Biochemist: The target is the molluscan EKC/KEOPS complex subunit TPRKB: MAAKTINNEIYPDSTITLALFRDVDNTKEIRQCVMDGQFEAAILKSSMIVDPFQVVIAANKAVHQSRVTKTMTKNVHTEILYNLSPTKNISDSFRKFGAGDNDTSVFIAIIDDADHKTFNIVKKTVNGKLVDVNEVSELTDLVAVKKIYKLTDEEMKRSPLDSIVTRIAAKDIMTV

The starting nanobody is: EVQLVESGGGLVQAGGSLRLSCVASGIRIGNGALAWYRQPPGNERDWVATIFDEKLQYADSVKGRFTVSRDNAKNTLYLQMNSLEPEDTATYYCWDNFRRIWGQGTLVTVSS

Here is the predicted structure of the unmutated complex.
Amino acid sequence: MAAKTINNEIYPDSTITLALFRDVDNTKEIRQCVMDGQFEAAILKSSMIVDPFQVVIAANKAVHQSRVTKTMTKNVHTEILYNLSPTKNISDSFRKFGAGDNDTSVFIAIIDDADHKTFNIVKKTVNGKLVDVNEVSELTDLVAVKKIYKLTDEEMKRSPLDSIVTRIAAKDIMTV
Amino acid sequence: EVQLVESGGGLVQAGGSLRLSCVASGIRIGNGALAWYRQPPGNERDWVATIFDEKLQYADSVKGRFTVSRDNAKNTLYLQMNSLEPEDTATYYCWDNFRRIWGQGTLVTVSS
């Protein structure tokens, strides 16, 4: 399975590359590689993602924020984690949406990696199995998602994805 | 070995103040993302405050009463808690976001 690369609709010179790994046994090492600057990527908690589009929306927002110098965090990849969160709580956003040390799956997002230079380093680093990104729905912890996004029973029944995307978008607007 | 050690908890009357400390060893806390969390009895661990570079953030329930700060020379994160209420009773933990480590916690009990 190859990584999935999507063009940004607003900034056509920008891309997002998505990858999902299962059976991962070295998540702490992967996060340390990012912390050490070996590569730049968002290492996301798969159980908090209902659909790859959720990540696309958060990433597109991060690219915009980076272009207009309004990021809340240090770089565009950490901004993805912040944007996935329904709140403006930076440390809680990182804790709840970033992959944990014992996670056995990771959802990877890489900005501007159309040539897969970064993805090839990630693939070499991750000790796990690359799978189709749409398999993330099998990994979702819907109880945690409902709780953290504060989704109603109706929203869960109708479309958790649509409700989550609305919360991600509304968070930025509500700063006024 | 990397450790965070909280101190300064105790029993205090409502309306009182406490200052919590979180001393780091084996790392320098620098400008990293550091936070205080608290776990009320029988409840989940809740976010209280974050310091990240120059940005300070607070949970709504503590805004105006609590102040987070850091002293890089002492490698220490602080939480000044004023106007304490019984609802503030909890074990308080410091958290290093990038290293994903917790301290052992310090208990704060606020009596009416």

How does it sit?

Structural biologist: Its CDR2, CDR3 and framework gather around target residues K88 to R95. CDR2 also reaches target M72 to K74, and CDR3 reaches target R31 and M35. Numbering is sequential along each chain, not by an antibody scheme. All structures and binding changes here are computed, not measured.

Biochemist: What do A35S and R100E do together?

Structural biologist: In CDR1, A35 grazes target S91. In CDR3, R100 lies against target G100 and the like-charged R31, and hydrogen-bonds to the target's R95 backbone. Predicted binding is greatly reduced, with no reliable pose. Glutamate might seem a better neighbour for R31, but arginine's reach and hydrogen bonding may matter more. The serine could also be responsible.

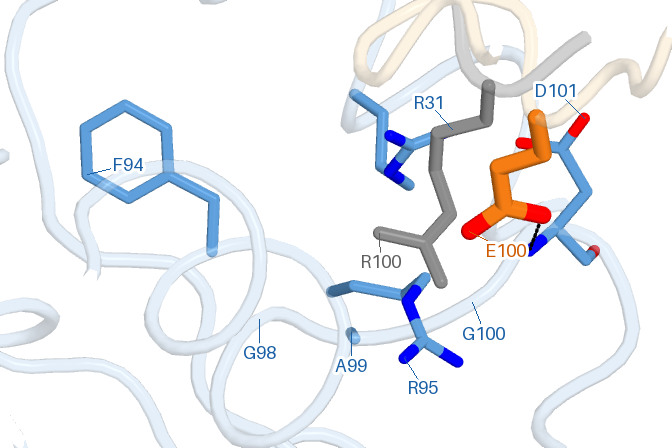
R100E is shown near target R31, R95 and G100, with the old side chain gray, the new one orange and target residues blue. In every panel, a dashed line is a polar contact in that particular model; the text counts only contacts that most of the models share.

Biochemist: And D53N with N97Y?

Structural biologist: D53 in CDR2 forms a salt bridge with target K74, and N97 in CDR3 rests on target F94. The calculation strongly disfavors this variant and cannot place it confidently. Losing the charge pair, crowding F94 with a ring, or both could explain that.

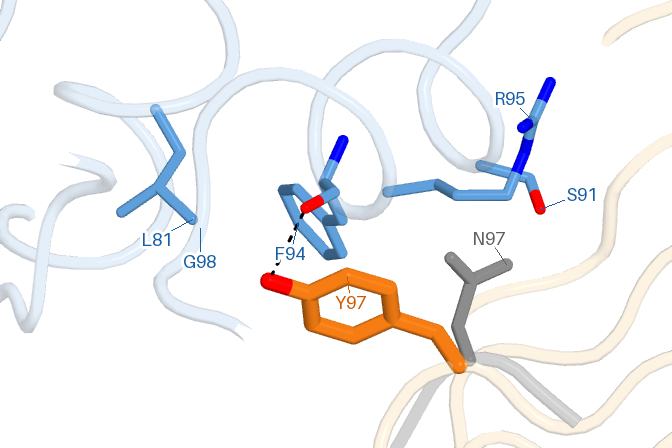
N97Y is shown with target S91, F94 and R95.

Biochemist: What about F52L?

Structural biologist: This CDR2 ring contacts target T73, K74 and I90. Predicted affinity is higher with leucine, which enters the baseline. It keeps the K74 and I90 contacts but loses T73, while binder F98 loses contact with target F94. A smaller hydrophobic side chain may fit more comfortably here.

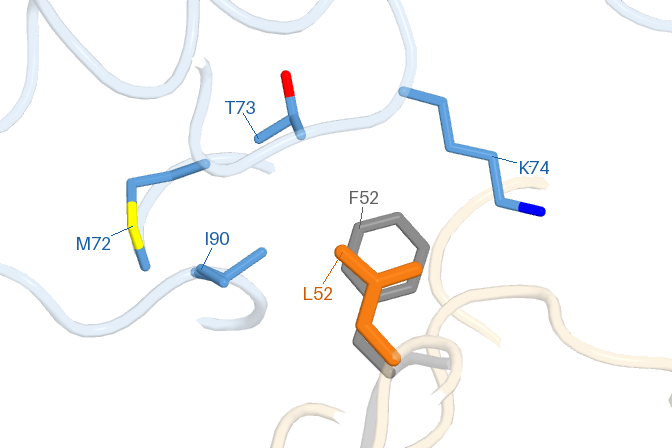
F52L is shown with target T73, K74 and I90.

Biochemist: What happens with L52F plus K55D?

Structural biologist: L52 touches target K74 and I90. K55, also in CDR2, leans on target M72 and hydrogen-bonds to the target backbone at T71 and M72. This variant is far inferior by the score, and its pose is uncertain. Restoring phenylalanine presumably costs something, and aspartate cannot replace lysine as a donor to backbone carbonyls.

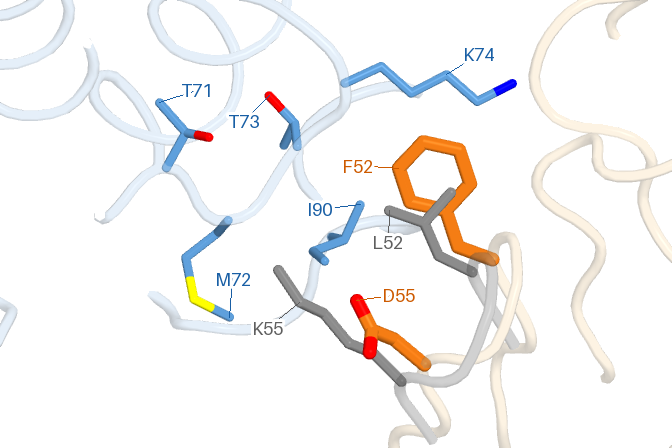
L52F and K55D appear beside target T71, M72, K74 and I90.

Biochemist: How about L34H and D53Q?

Structural biologist: L34 in CDR1 has no persistent target contact, while D53 pairs with target K74. Predicted affinity is much lower, and no dependable pose emerges. Glutamine removes the negative charge, though histidine might separately disturb the nanobody's own packing.

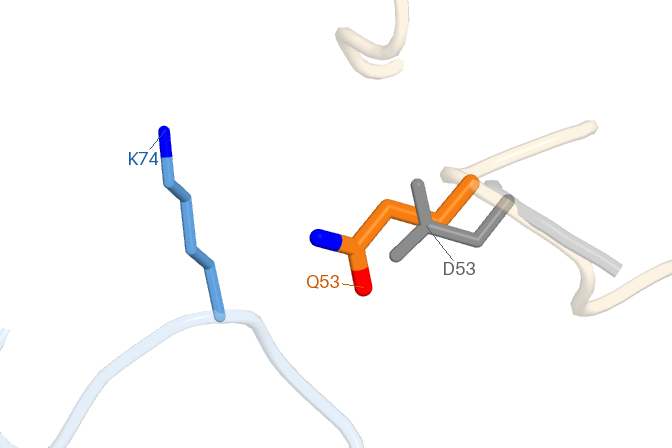
D53Q is shown with target K74.

Biochemist: And D53N paired with R99L?

Structural biologist: D53 again bridges to target K74, and R99 in CDR3 just brushes target R31. The predicted effect is strongly negative, leaving the placement unresolved. The salt bridge is a recurring suspect, but these paired substitutions do not isolate it.

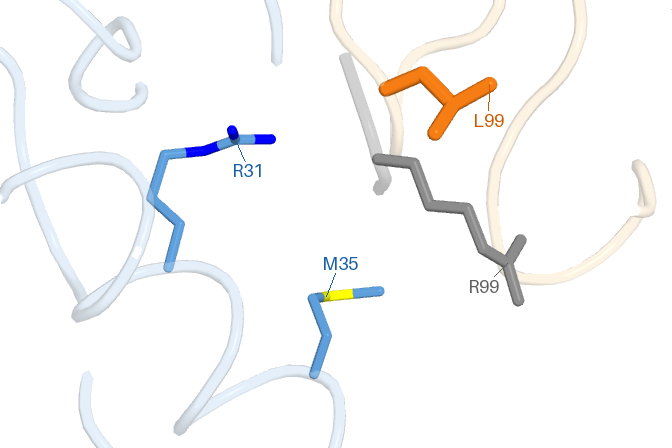
R99L appears with target R31 and M35.

Biochemist: What does N31Y do?

Structural biologist: N31 in CDR1 makes only glancing contact with target K74. Predicted binding is reduced, so asparagine stays. Y31 hydrogen-bonds to K74 through its own backbone, and the contacts do not explain the decline.

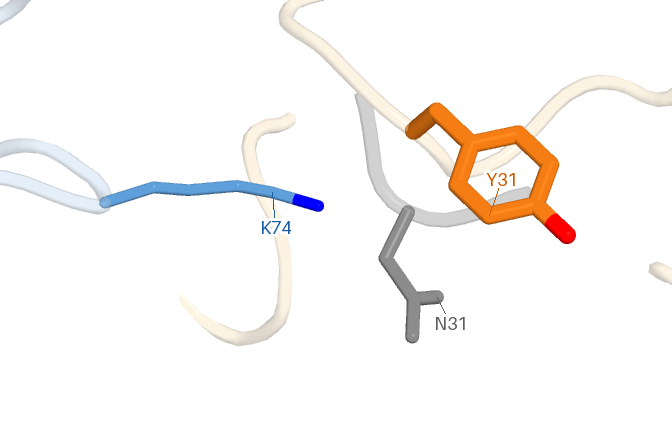
N31Y is shown beside target K74.

Biochemist: And N97R?

Structural biologist: N97 sits against F94 in a target helix. Arginine is strongly disfavored by the calculation, with no trustworthy pose. It may be too long for this spot, and it would bring positive charge near target R95.

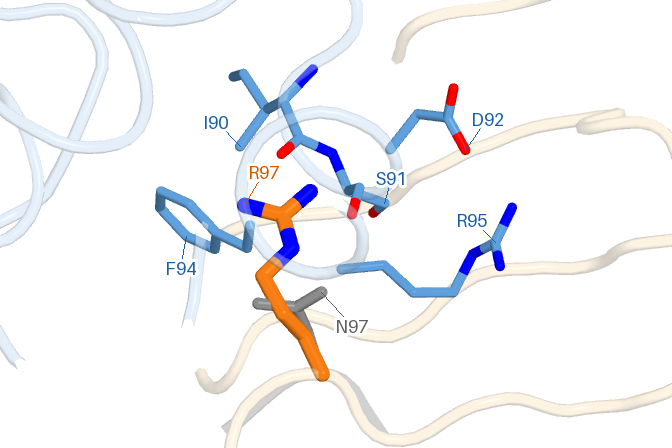
N97R appears with target S91, F94 and R95.

Biochemist: What about G32K with T50Y?

Structural biologist: G32 in CDR1 lightly touches target K74, while T50 in CDR2 nestles against target S91 and hydrogen-bonds to it. Predicted affinity is far lower, and the binder has no settled placement. Lysine could repel K74, or tyrosine could overfill the space beside S91.

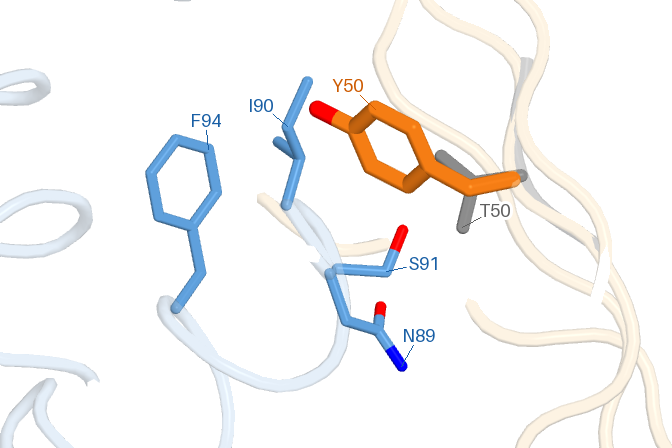
T50Y is shown with target N89, I90 and S91.

Biochemist: How do G30R and N97D fare?

Structural biologist: G30 in CDR1 makes no consistent contact, and N97 rests on target F94. Predicted binding is improved, and both substitutions join the baseline. D97 keeps F94 and adds packing and a hydrogen bond with target S91, whereas R30 finds no steady partner. Binder F98 gains contacts with target K74 and F94, and binder K55 loses its bond to target T71. A short, acidic hydrogen-bond acceptor plausibly suits this spot near target R95, but neither substitution can take sole credit.

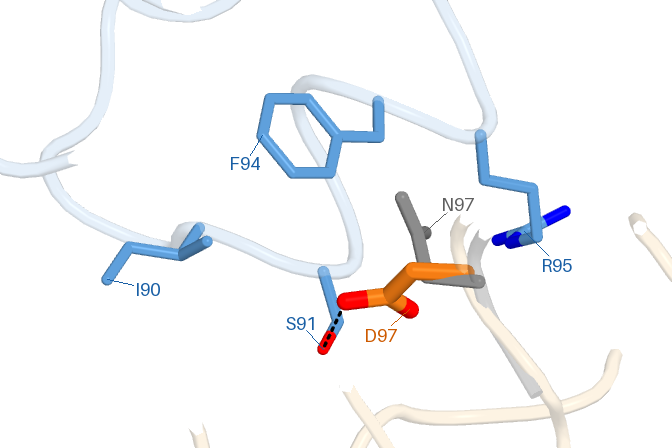
N97D appears with target S91, F94 and R95.

Biochemist: And A33S?

Structural biologist: A33 in CDR1 has no lasting contact with the target. Serine is favored by the calculation and is carried forward. It only skims target I90 and F94, too little to explain the gain clearly.

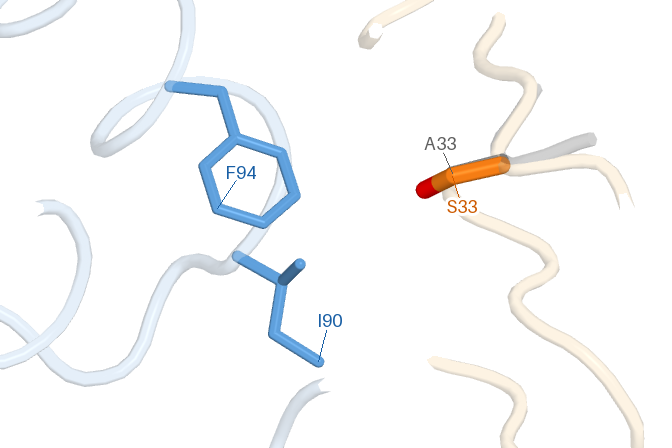
A33S is shown with target I90 and F94.

Biochemist: What does T50D do?

Structural biologist: T50 still packs against target S91 and hydrogen-bonds to it. The predicted effect is sharply negative, with no convincing pose. Threonine offers both a hydroxyl and a methyl group, and replacing them with a charge in a close contact is probably costly.

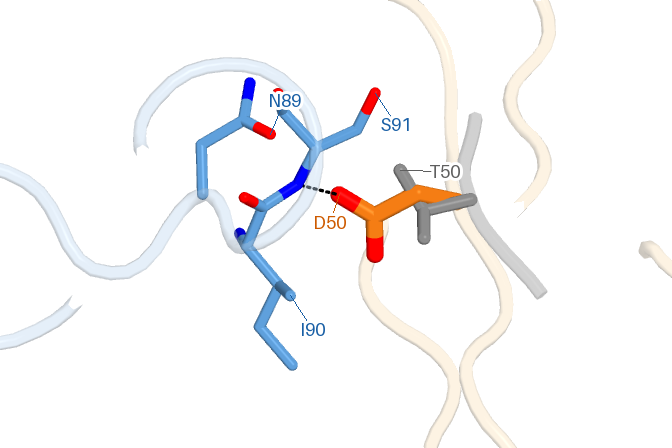
T50D appears with target N89, I90 and S91.

Biochemist: How about D97Y?

Structural biologist: D97 touches target S91 and F94, hydrogen-bonding to the serine. Predicted binding is greatly reduced, and the pose becomes uncertain. Together with the arginine result, this suggests there is little room for a large side chain.

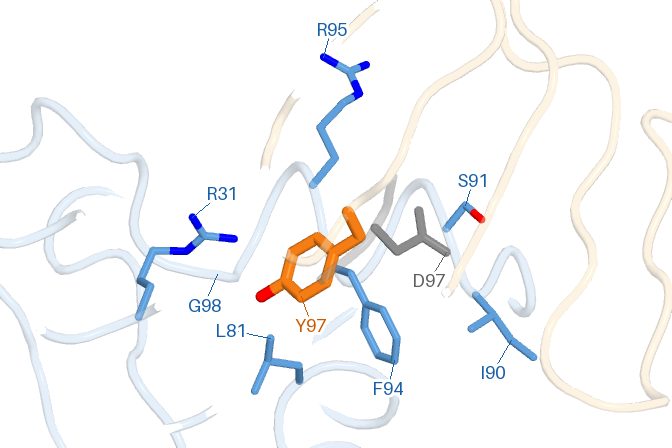
D97Y is shown with target S91, F94 and R95.

Biochemist: And T50R with D53K?

Structural biologist: T50 bonds to target S91, and D53 pairs with target K74. The variant is far inferior by the score and cannot be placed reliably. Arginine may crowd S91, while lysine would turn attraction to K74 into repulsion.

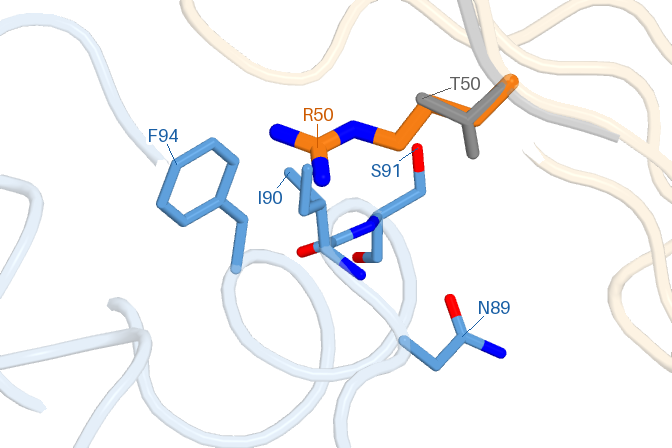
T50R appears with target N89, I90, S91 and F94.

Biochemist: What happens with I29V and F98L?

Structural biologist: I29 in CDR1 lacks a regular target contact, while F98 in CDR3 lies against target K74 and F94. Predicted affinity is higher, making this the baseline. L98 keeps F94 and trades K74 for target M35. V29 has no steady contact either, and binder R99 loses a backbone hydrogen bond to target R31. Leucine may fit the hydrophobic M35 and F94 surface better, although an indirect contribution from valine remains possible.

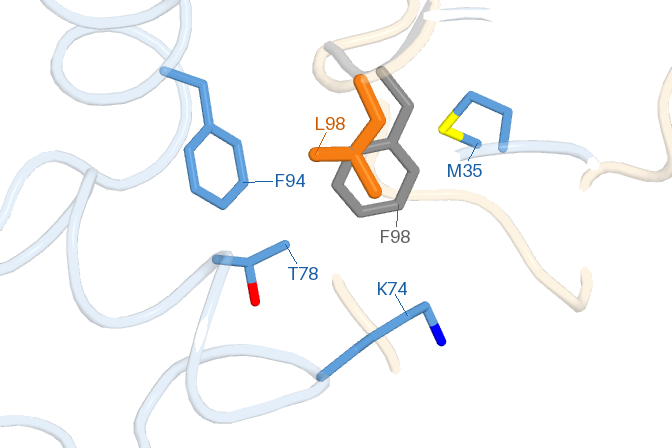
F98L is shown with target M35, K74 and F94.

Biochemist: What about K55W and Q57S?

Structural biologist: K55 contacts target M72. Q57, also in CDR2, lies against target I90 and hydrogen-bonds to the target backbone at K88 and I90. The calculation strongly disfavors the pair and yields no clear pose. Serine is probably too short to keep those bonds, and tryptophan may be too bulky beside M72.

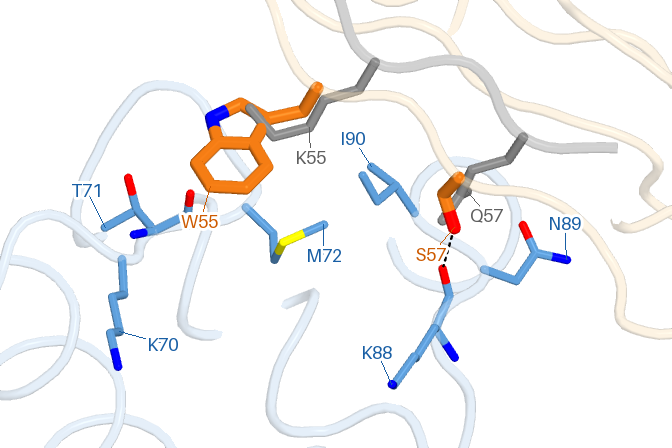
K55W and Q57S appear with target M72, K88 and I90.

Biochemist: And L52W?

Structural biologist: In this baseline, L52 touches target T73, K74 and I90. Predicted affinity is much lower with tryptophan. It still contacts K74 and I90, and binder R100 gains contact with target G100, so the contacts alone do not explain the drop. Size may, since leucine fares better than both larger, aromatic residues.

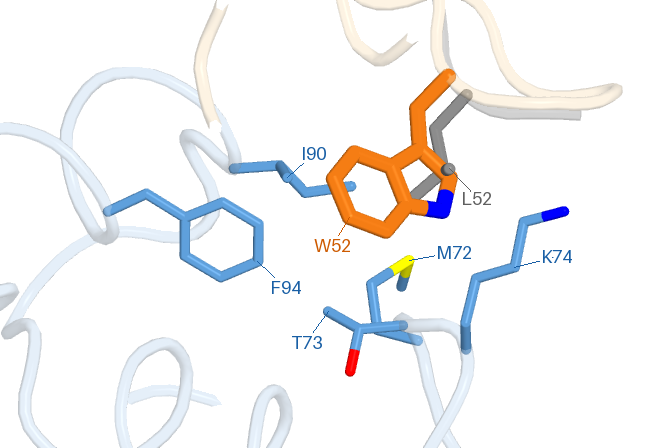
L52W is shown with target T73, K74 and I90.

Biochemist: Which design comes out best overall?

Structural biologist: The one carrying I29V, G30R, A33S, F52L, N97D and F98L. Its predicted binding is greatly improved over the start, and its interface is confidently modelled.

Its sequence is: EVQLVESGGGLVQAGGSLRLSCVASGIRVRNGSLAWYRQPPGNERDWVATILDEKLQYADSVKGRFTVSRDNAKNTLYLQMNSLEPEDTATYYCWDDLRRIWGQGTLVTVSS

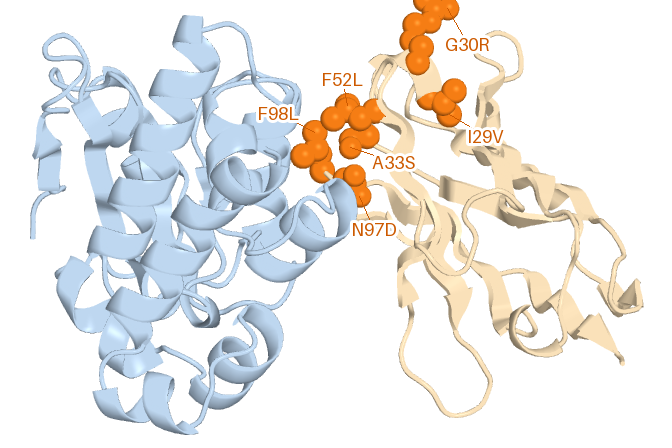
The whole final complex shows the target in pale blue and the binder in pale orange, with side chains that differ from the start as orange spheres.

Biochemist: So what does this target want from a binder?

Structural biologist: The predictions favor moderately sized hydrophobic side chains: binder L52 against target K74 and I90 and, less certainly, binder L98 against target M35 and F94. Around target S91 they favor compact hydrogen-bonding residues, threonine at binder position 50 and aspartate at 97, with serine at 33 near target I90 and F94.

The favored design also retains D53 opposite target K74, K55 on target M72, and Q57 and R100 bonding to the target backbone, although the substitutions at those positions all come in pairs. Its framework residues Y37, W95 and W102 surround target R95, and its W47 meets target N89, but no variant tests them.

The predictions argue against bulky residues at binder positions 50, 52 and 97, against a charge at 50, and probably against removing the negative charge at 53.